# Shaping a minibinder against a HEAT repeat protein

The target is a HEAT repeat protein from Fluviicoccus keumensis.

Target sequence: MKGMIVMSMGPFHDGWTTDDVEAVIARREPHELLYVPIVASLNAADCPPGWAEGICVRLAAHADPQVRGNALMGFGHIARTCGALDMAVVGPLLAAGRMDPDPHVKAQADEACGDIRVFMGVEL

Starting binder sequence: DEDEEFDKILKSALSKMYENKVPAPLEFKVLRMLNQMFKKGYSLDEIKEEFKKFLEEWKKENQ

Here is the predicted structure of the unmutated complex.
Amino acid sequence: MKGMIVMSMGPFHDGWTTDDVEAVIARREPHELLYVPIVASLNAADCPPGWAEGICVRLAAHADPQVRGNALMGFGHIARTCGALDMAVVGPLLAAGRMDPDPHVKAQADEACGDIRVFMGVEL
Amino acid sequence: DEDEEFDKILKSALSKMYENKVPAPLEFKVLRMLNQMFKKGYSLDEIKEEFKKFLEEWKKENQ
């Protein structure tokens, strides 16, 4: 049994696990998916190494700008709490987000780049 | 650990905004604001107070 997470947000209620994240992704509802990168990234330290990054990578190019923007913001949360990201994978996604036509996605990418600079010492 | 305490503040804020039906776009803007404050060196008390002000205003305007 994977550890239970105490946090409620969107379709996630206290006691959710990484298996619940996979169930939500499988439903493919954008109004639920927008919460996935946030719950994953904010709980990265309590989950297997690299898991939250992988979740955010899977959603970073999603058609819904709230979903993909939240995935980019999630990289910033992971940088703050874990101090590590695979920048060969994440860097190009952030670069694309900073050039995204959606102003919300641009803002989220810029914030994540700022977090990565501050918490990991990496310029983008 | 200050990072752990900030995480607790973020998780609590997200839960409270969801419980009070804050629309998702605004919810994520508030999350970004709190993260910016932490990154800029605001104290955790200042961050809690700023969120409390937002939530009190939201509740007042949305009763």

All structures and outcomes here are computed predictions rather than laboratory measurements.

## 1. Y18K+P25T

How does Y18K+P25T rate as a change to the starting binder? Harmful to predicted binding. Binder Y18, in helix 1, rests against target G10 and Y35 and hydrogen-bonds to the G10 backbone, while binder P25, in helix 2, only grazes target Q66. The mutant cannot be placed reliably, perhaps because lysine lacks tyrosine's ring and hydroxyl, though either substitution could be responsible. The starting design remains the current lead.

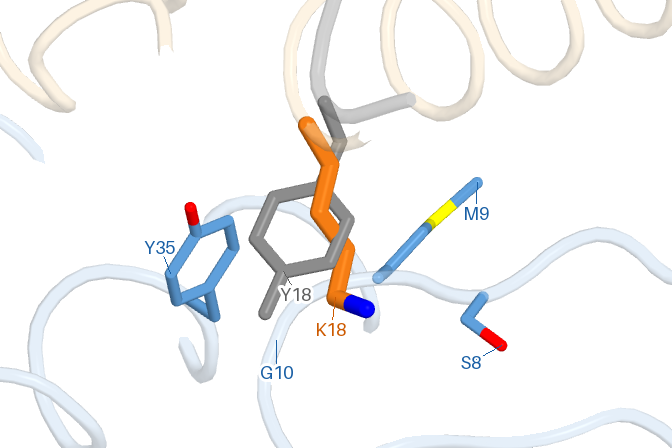
Y18K is shown with the old side chain in gray, the new one in orange, and target S8, M9, G10 and Y35 in blue. The close-ups each come from a single predicted structure, whose polar contacts are dashed; a bond that most other predictions lack is treated as absent in the text.

## 2. F28W

Would F28W count as affinity-maturing? No, it is predicted to erode affinity. Binder F28, in helix 2, nestles among target M9, L34, Y35 and N70. With tryptophan there, no dependable complex emerges, so the larger ring may be hard to accommodate in this version of the binder.

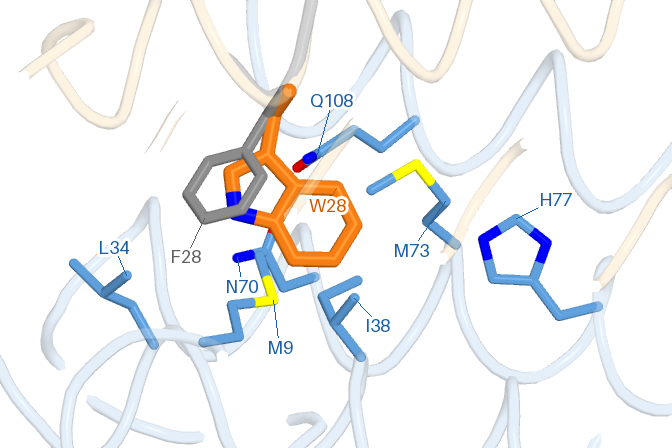
F28W is overlaid on the earlier pose, near target M9, L34, I38 and N70.

## 3. Y18H+A24R

What is the predicted effect of Y18H+A24R on binding? Negative. Binder A24, in helix 2, lightly brushes target L34, Y35 and Q66. Arginine might crowd that spot, and the shorter histidine might miss binder Y18's hydrogen bond to target G10, but the mutant's position is too uncertain to tell.

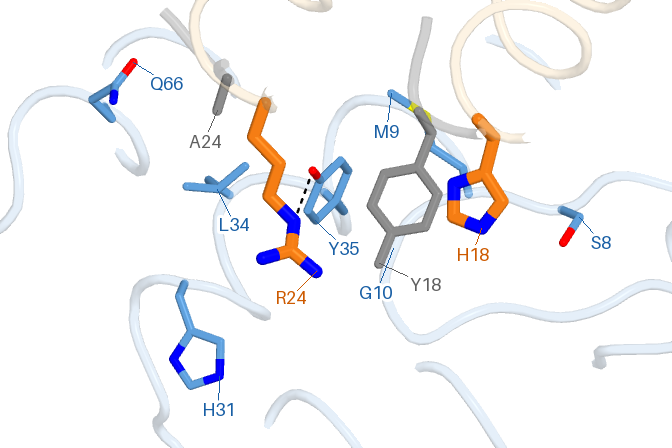
Y18H+A24R appears beside target G10, L34, Y35 and Q66.

## 4. P25N+N35S

Would you keep P25N+N35S or drop it? Drop it; predicted binding suffers. Binder N35, in helix 2, hydrogen-bonds to target D115, whereas binder P25 hardly meets the target. Serine may be too short to preserve that bond, although this pair yields no trustworthy structure in which to check.

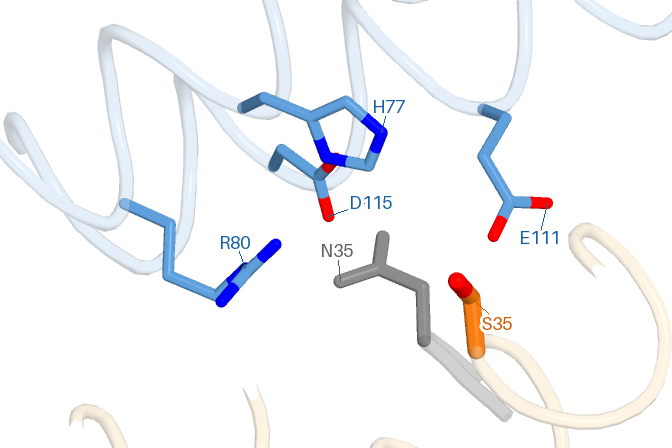
N35S is drawn with target H77, R80, E111 and D115.

## 5. F6K+L10I

How would you rate F6K+L10I? Most likely harmful, by the prediction. In binder helix 1, F6 lies against target R80, and binder L10 skims target L42 and R80. The mutant finds no convincing fit. Lysine could repel the arginine, and the β-branched isoleucine could suit the helix less well than leucine.

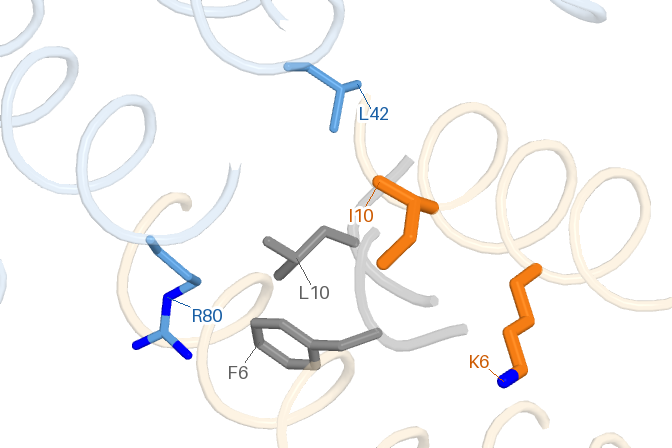
F6K+L10I is shown near target L42 and R80.

## 6. A24T+F28I

Does A24T+F28I mature affinity? No, computed affinity falls, and the binding geometry becomes uncertain. Isoleucine is hydrophobic but lacks the flat ring that binder F28 sets against target M9, L34, Y35 and N70. Both new residues also branch close to the backbone, which may destabilize binder helix 2.

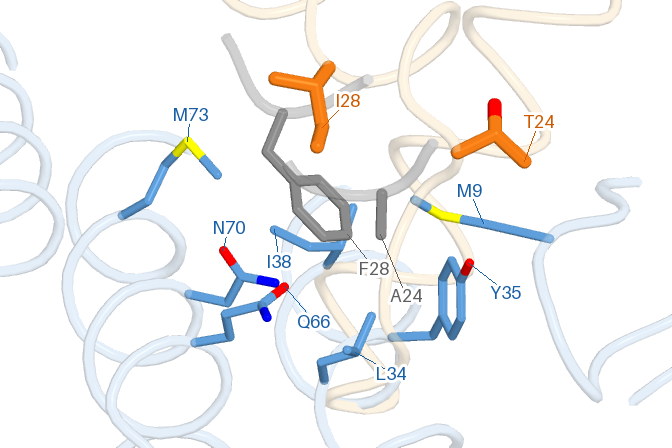
A24T+F28I is overlaid on the earlier pose, beside target L34, Y35, Q66 and N70.

## 7. F38R

What is the effect of F38R on modelled binding? Negative. Binder F38, in helix 2, leans on target R80 and F119. An aromatic ring suits both neighbors, while arginine brings a second positive charge close to target R80. That could explain why the mutant has no well-defined placement.

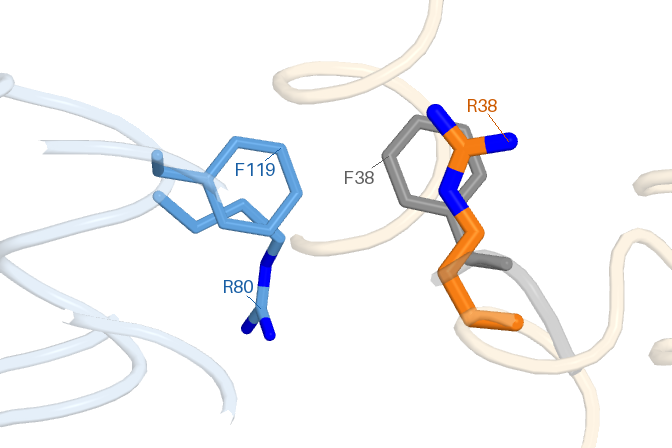
F38R appears with target R80 and F119.

## 8. D3K

Should D3K be kept or dropped? Keep it; predicted binding improves greatly. Binder D3, in helix 1, scarcely reaches target R80, but lysine lies along both R80 and F119. Hydrogen bonds also appear elsewhere: binder E27 to target Y35, binder N35 to target R80, and binder K39 to the backbone of target E111.

Charge alone would favor aspartate beside an arginine, so lysine's long hydrocarbon stem may be what matters, perhaps helping the whole binder settle. This mutant becomes the current lead.

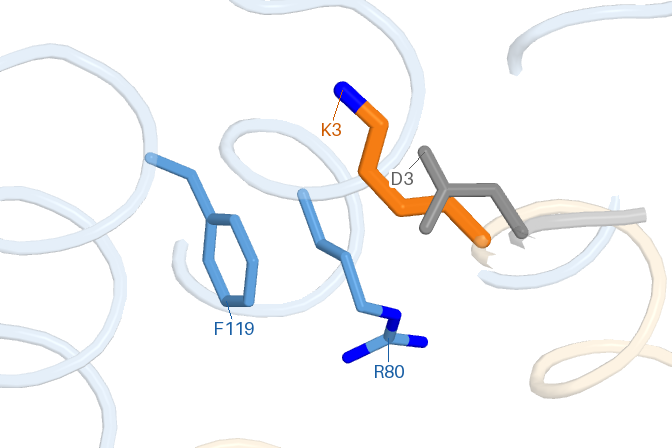
D3K is drawn beside target R80 and F119.

## 9. A24P+F28W

How does A24P+F28W rate against the current lead? Beneficial to predicted binding. Binder position 24 gives up packing against target L34 and just brushes Y35 and Q66. Binder W28 retains phenylalanine's contacts with target L34, Y35, I38 and N70, reaches H104, and hydrogen-bonds to Q66, although binder E27 loses its bond to target Y35.

Tryptophan offers a broader ring and an NH donor, yet it fared worse alone in the starting design. Binder K3, P24 or both may help accommodate it. Both substitutions join the current lead.

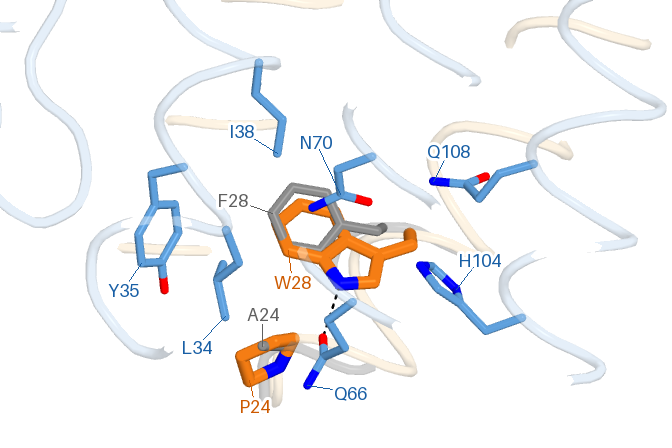
A24P+F28W is shown among target L34, Y35, Q66, N70 and H104.

## 10. F6V+F38Q

Is F6V+F38Q an affinity-maturing change? No, predicted affinity drops sharply. Binder F6 and F38 both press against target R80, and the latter also meets target F119. Removing both rings plausibly strips away much of the packing around that arginine, though the new contacts cannot be assigned reliably.

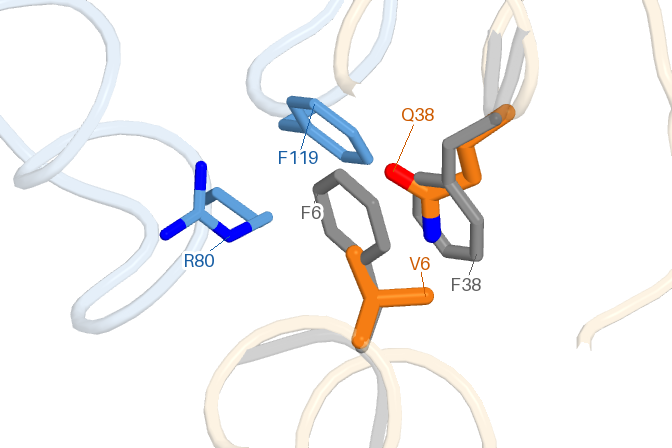
F6V+F38Q is overlaid on the earlier pose, next to target R80 and F119.

## 11. K3V+L14Q

What effect does K3V+L14Q have on computed binding? Strongly negative. Binder V3 still touches target R80 and F119. In helix 1, binder Q14 keeps leucine's contacts with target M9 and I38 and adds M7. Elsewhere, binder W28 loses contact with target Y35, and binder R32 loses its hydrogen bond to target Q108.

Burying a polar amide among hydrophobic side chains may be costly even when contacts survive, but valine could share the blame.

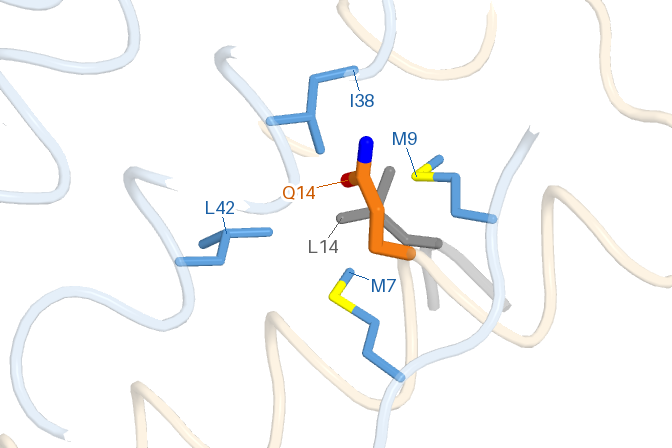
L14Q appears among target M7, M9, I38 and L42.

## 12. L14D+R32S

Would you keep or drop L14D+R32S? Drop it; modelled binding suffers badly, and no credible complex remains. Aspartate puts a charge where binder L14 meets hydrophobic target M9 and I38. In helix 2, serine probably cannot replace binder R32, which stretches across target A107, Q108 and E111 and hydrogen-bonds to Q108.

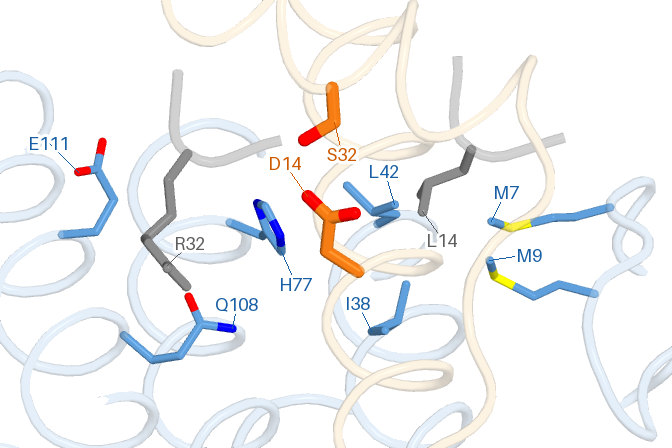
L14D+R32S is overlaid on the earlier pose, with target M9, I38, Q108 and E111.

## 13. W28L

How should W28L be rated? Very harmful to predicted binding. Leucine cannot supply binder W28's side-chain hydrogen bond to target Q66 and is probably too small to span target L34, Y35, I38, N70 and H104. The mutant's placement is unresolved, but this lone substitution suggests that hydrophobicity is not enough here.

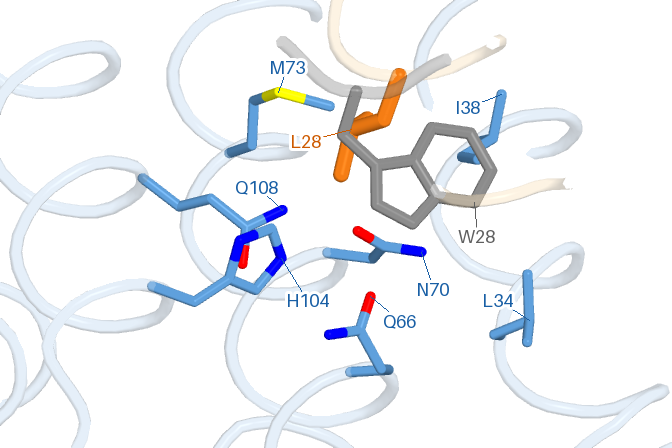
W28L is drawn with target L34, I38, Q66, N70 and H104.

## 14. L14F+K39H

Would L14F+K39H mature affinity? No, it is expected to erode affinity severely. Binder K39, in helix 2, forms salt bridges with target E111 and D115, bonds to the E111 backbone, and rests against D115, V118 and F119. Histidine is shorter and mostly uncharged, while phenylalanine may overfill binder L14's space. With no reliable structure, either explanation is possible.

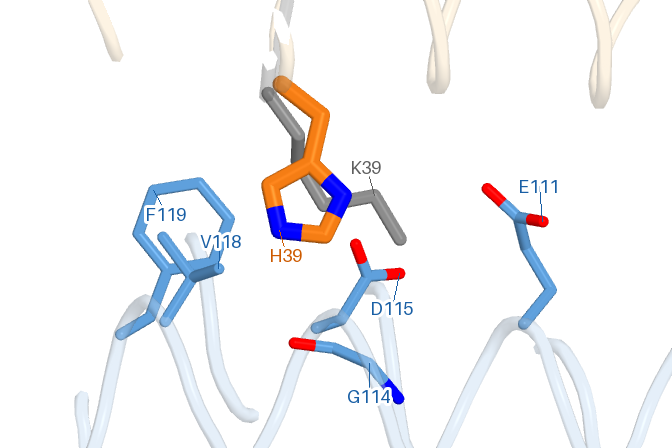
K39H is shown near target E111, D115, V118 and F119.

## 15. P25S+W28P

What is the expected effect of P25S+W28P on binding? Strongly negative, with no settled arrangement on the target. Binder P25 has only a faint contact with target Q66 to lose. Proline at binder position 28 is the likelier cause, since it removes the indole ring and may kink helix 2, but the pair does not isolate it.

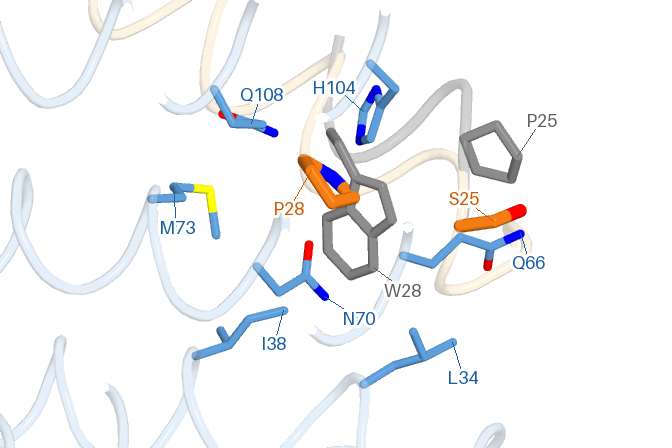
P25S+W28P appears beside target L34, Q66, N70 and H104.

## 16. K3E+D7Q

Is K3E+D7Q one to keep or drop? Drop it; predicted binding is far weaker. Binder K3 lies against target R80 and F119, and binder D7, one helical turn along, forms a salt bridge with that arginine. Glutamate may pack less well than lysine, and neutral glutamine cannot form a salt bridge. The mutant's own contacts remain uncertain.

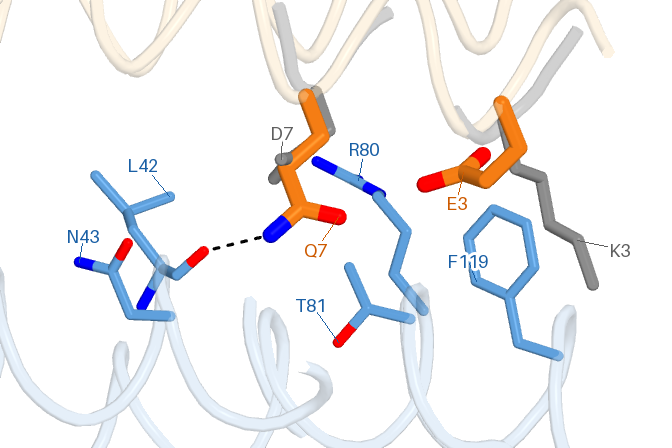
K3E+D7Q is drawn with target L42, R80, T81 and F119.

## 17. D1M+P24S

What rating does D1M+P24S earn? Very harmful, according to the prediction, which cannot place it reliably. Binder D1 sits in a loop without a steady target partner, and binder P24 merely grazes target Y35 and Q66. These contacts do not explain the loss, though proline's rigidity might help shape helix 2.

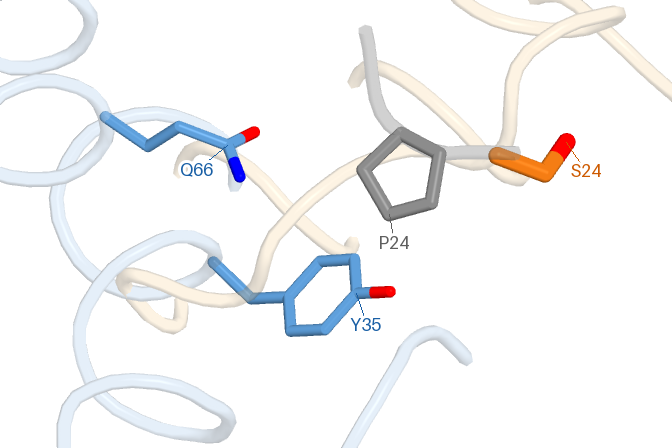
P24S is overlaid on the earlier pose, near target Y35 and Q66.

## 18. F6M+D7S

Does F6M+D7S qualify as affinity-maturing? Yes, predicted affinity rises. Binder M6 preserves the packing against target R80, while binder S7 trades the salt bridge to that arginine for a hydrogen bond and also meets target L42. The backbone of binder K3 now bonds to target R80, and binder L10 and K11 gain packing against target L42 and N43, respectively. Binder W28 loses touch with target I38.

A flexible methionine and a small serine may let helix 1 sit closer, though neither earns the credit alone. Both enter the current lead.

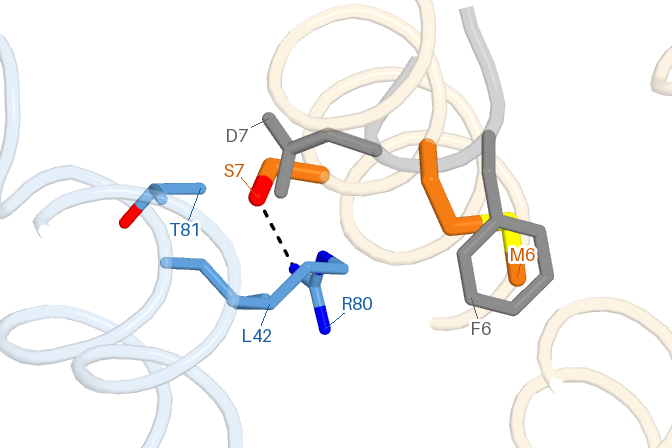
F6M+D7S is shown with target L42, R80 and T81.

## 19. S12K

What is the effect of S12K on predicted binding? Neutral. Binder S12, in helix 1, hardly reaches target M7, whereas lysine rests against it, and binder L14 gains contact with target I38. The added packing apparently brings little net benefit, so the current lead keeps S12.

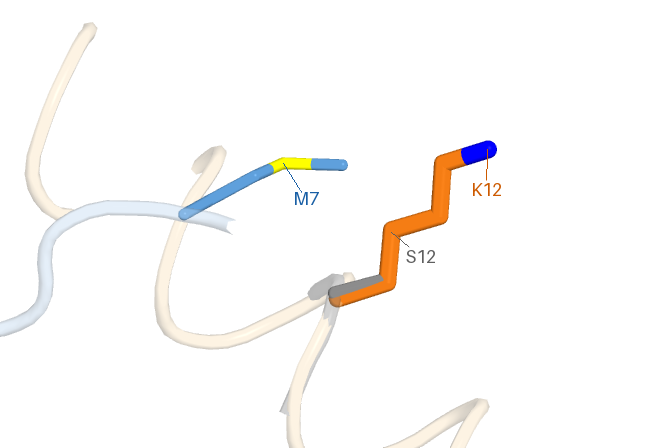
S12K appears beside target M7.

## What the target wants from a binder

The best design carries D3K+F6M+D7S+A24P+F28W and is predicted to bind far better than the start, with a confidently modelled interface.

Final binder sequence: DEKEEMSKILKSALSKMYENKVPPPLEWKVLRMLNQMFKKGYSLDEIKEEFKKFLEEWKKENQ

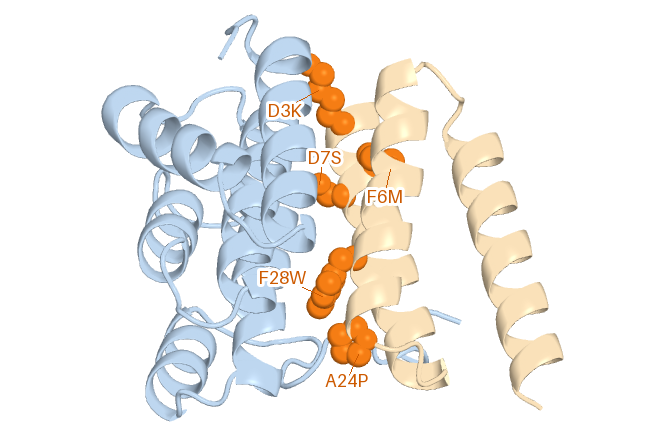
The whole final complex shows the target in pale blue and the binder in pale orange, with side chains that differ from the start as orange spheres.

Around target R80 and F119, the predictions favor close packing over simple charge matching. The binder supplies a long lysine at position 3, an aromatic ring at 38, and methionine at 6 paired with a small, hydrogen-bonding serine at 7. D3K is the only gain traced to a single substitution.

Near target M9, L34 and Y35, they favor leucine at binder position 14 and tyrosine at 18. Position 28 appears to need an aromatic ring, with tryptophan reaching target Q66 and H104 when binder K3 and P24 accompany it.

Along target Q108, E111 and D115, they favor the binder's long, positive R32 and K39 and its hydrogen-bonding N35, although these were changed only in pairs.

The predictions argue against leucine at binder position 28 and arginine at 38. Paired substitutions also suggest avoiding other nonaromatic residues at 28, polar or bulkier residues at 14, replacements for Y18 or P24, and shorter side chains at 32, 35 and 39.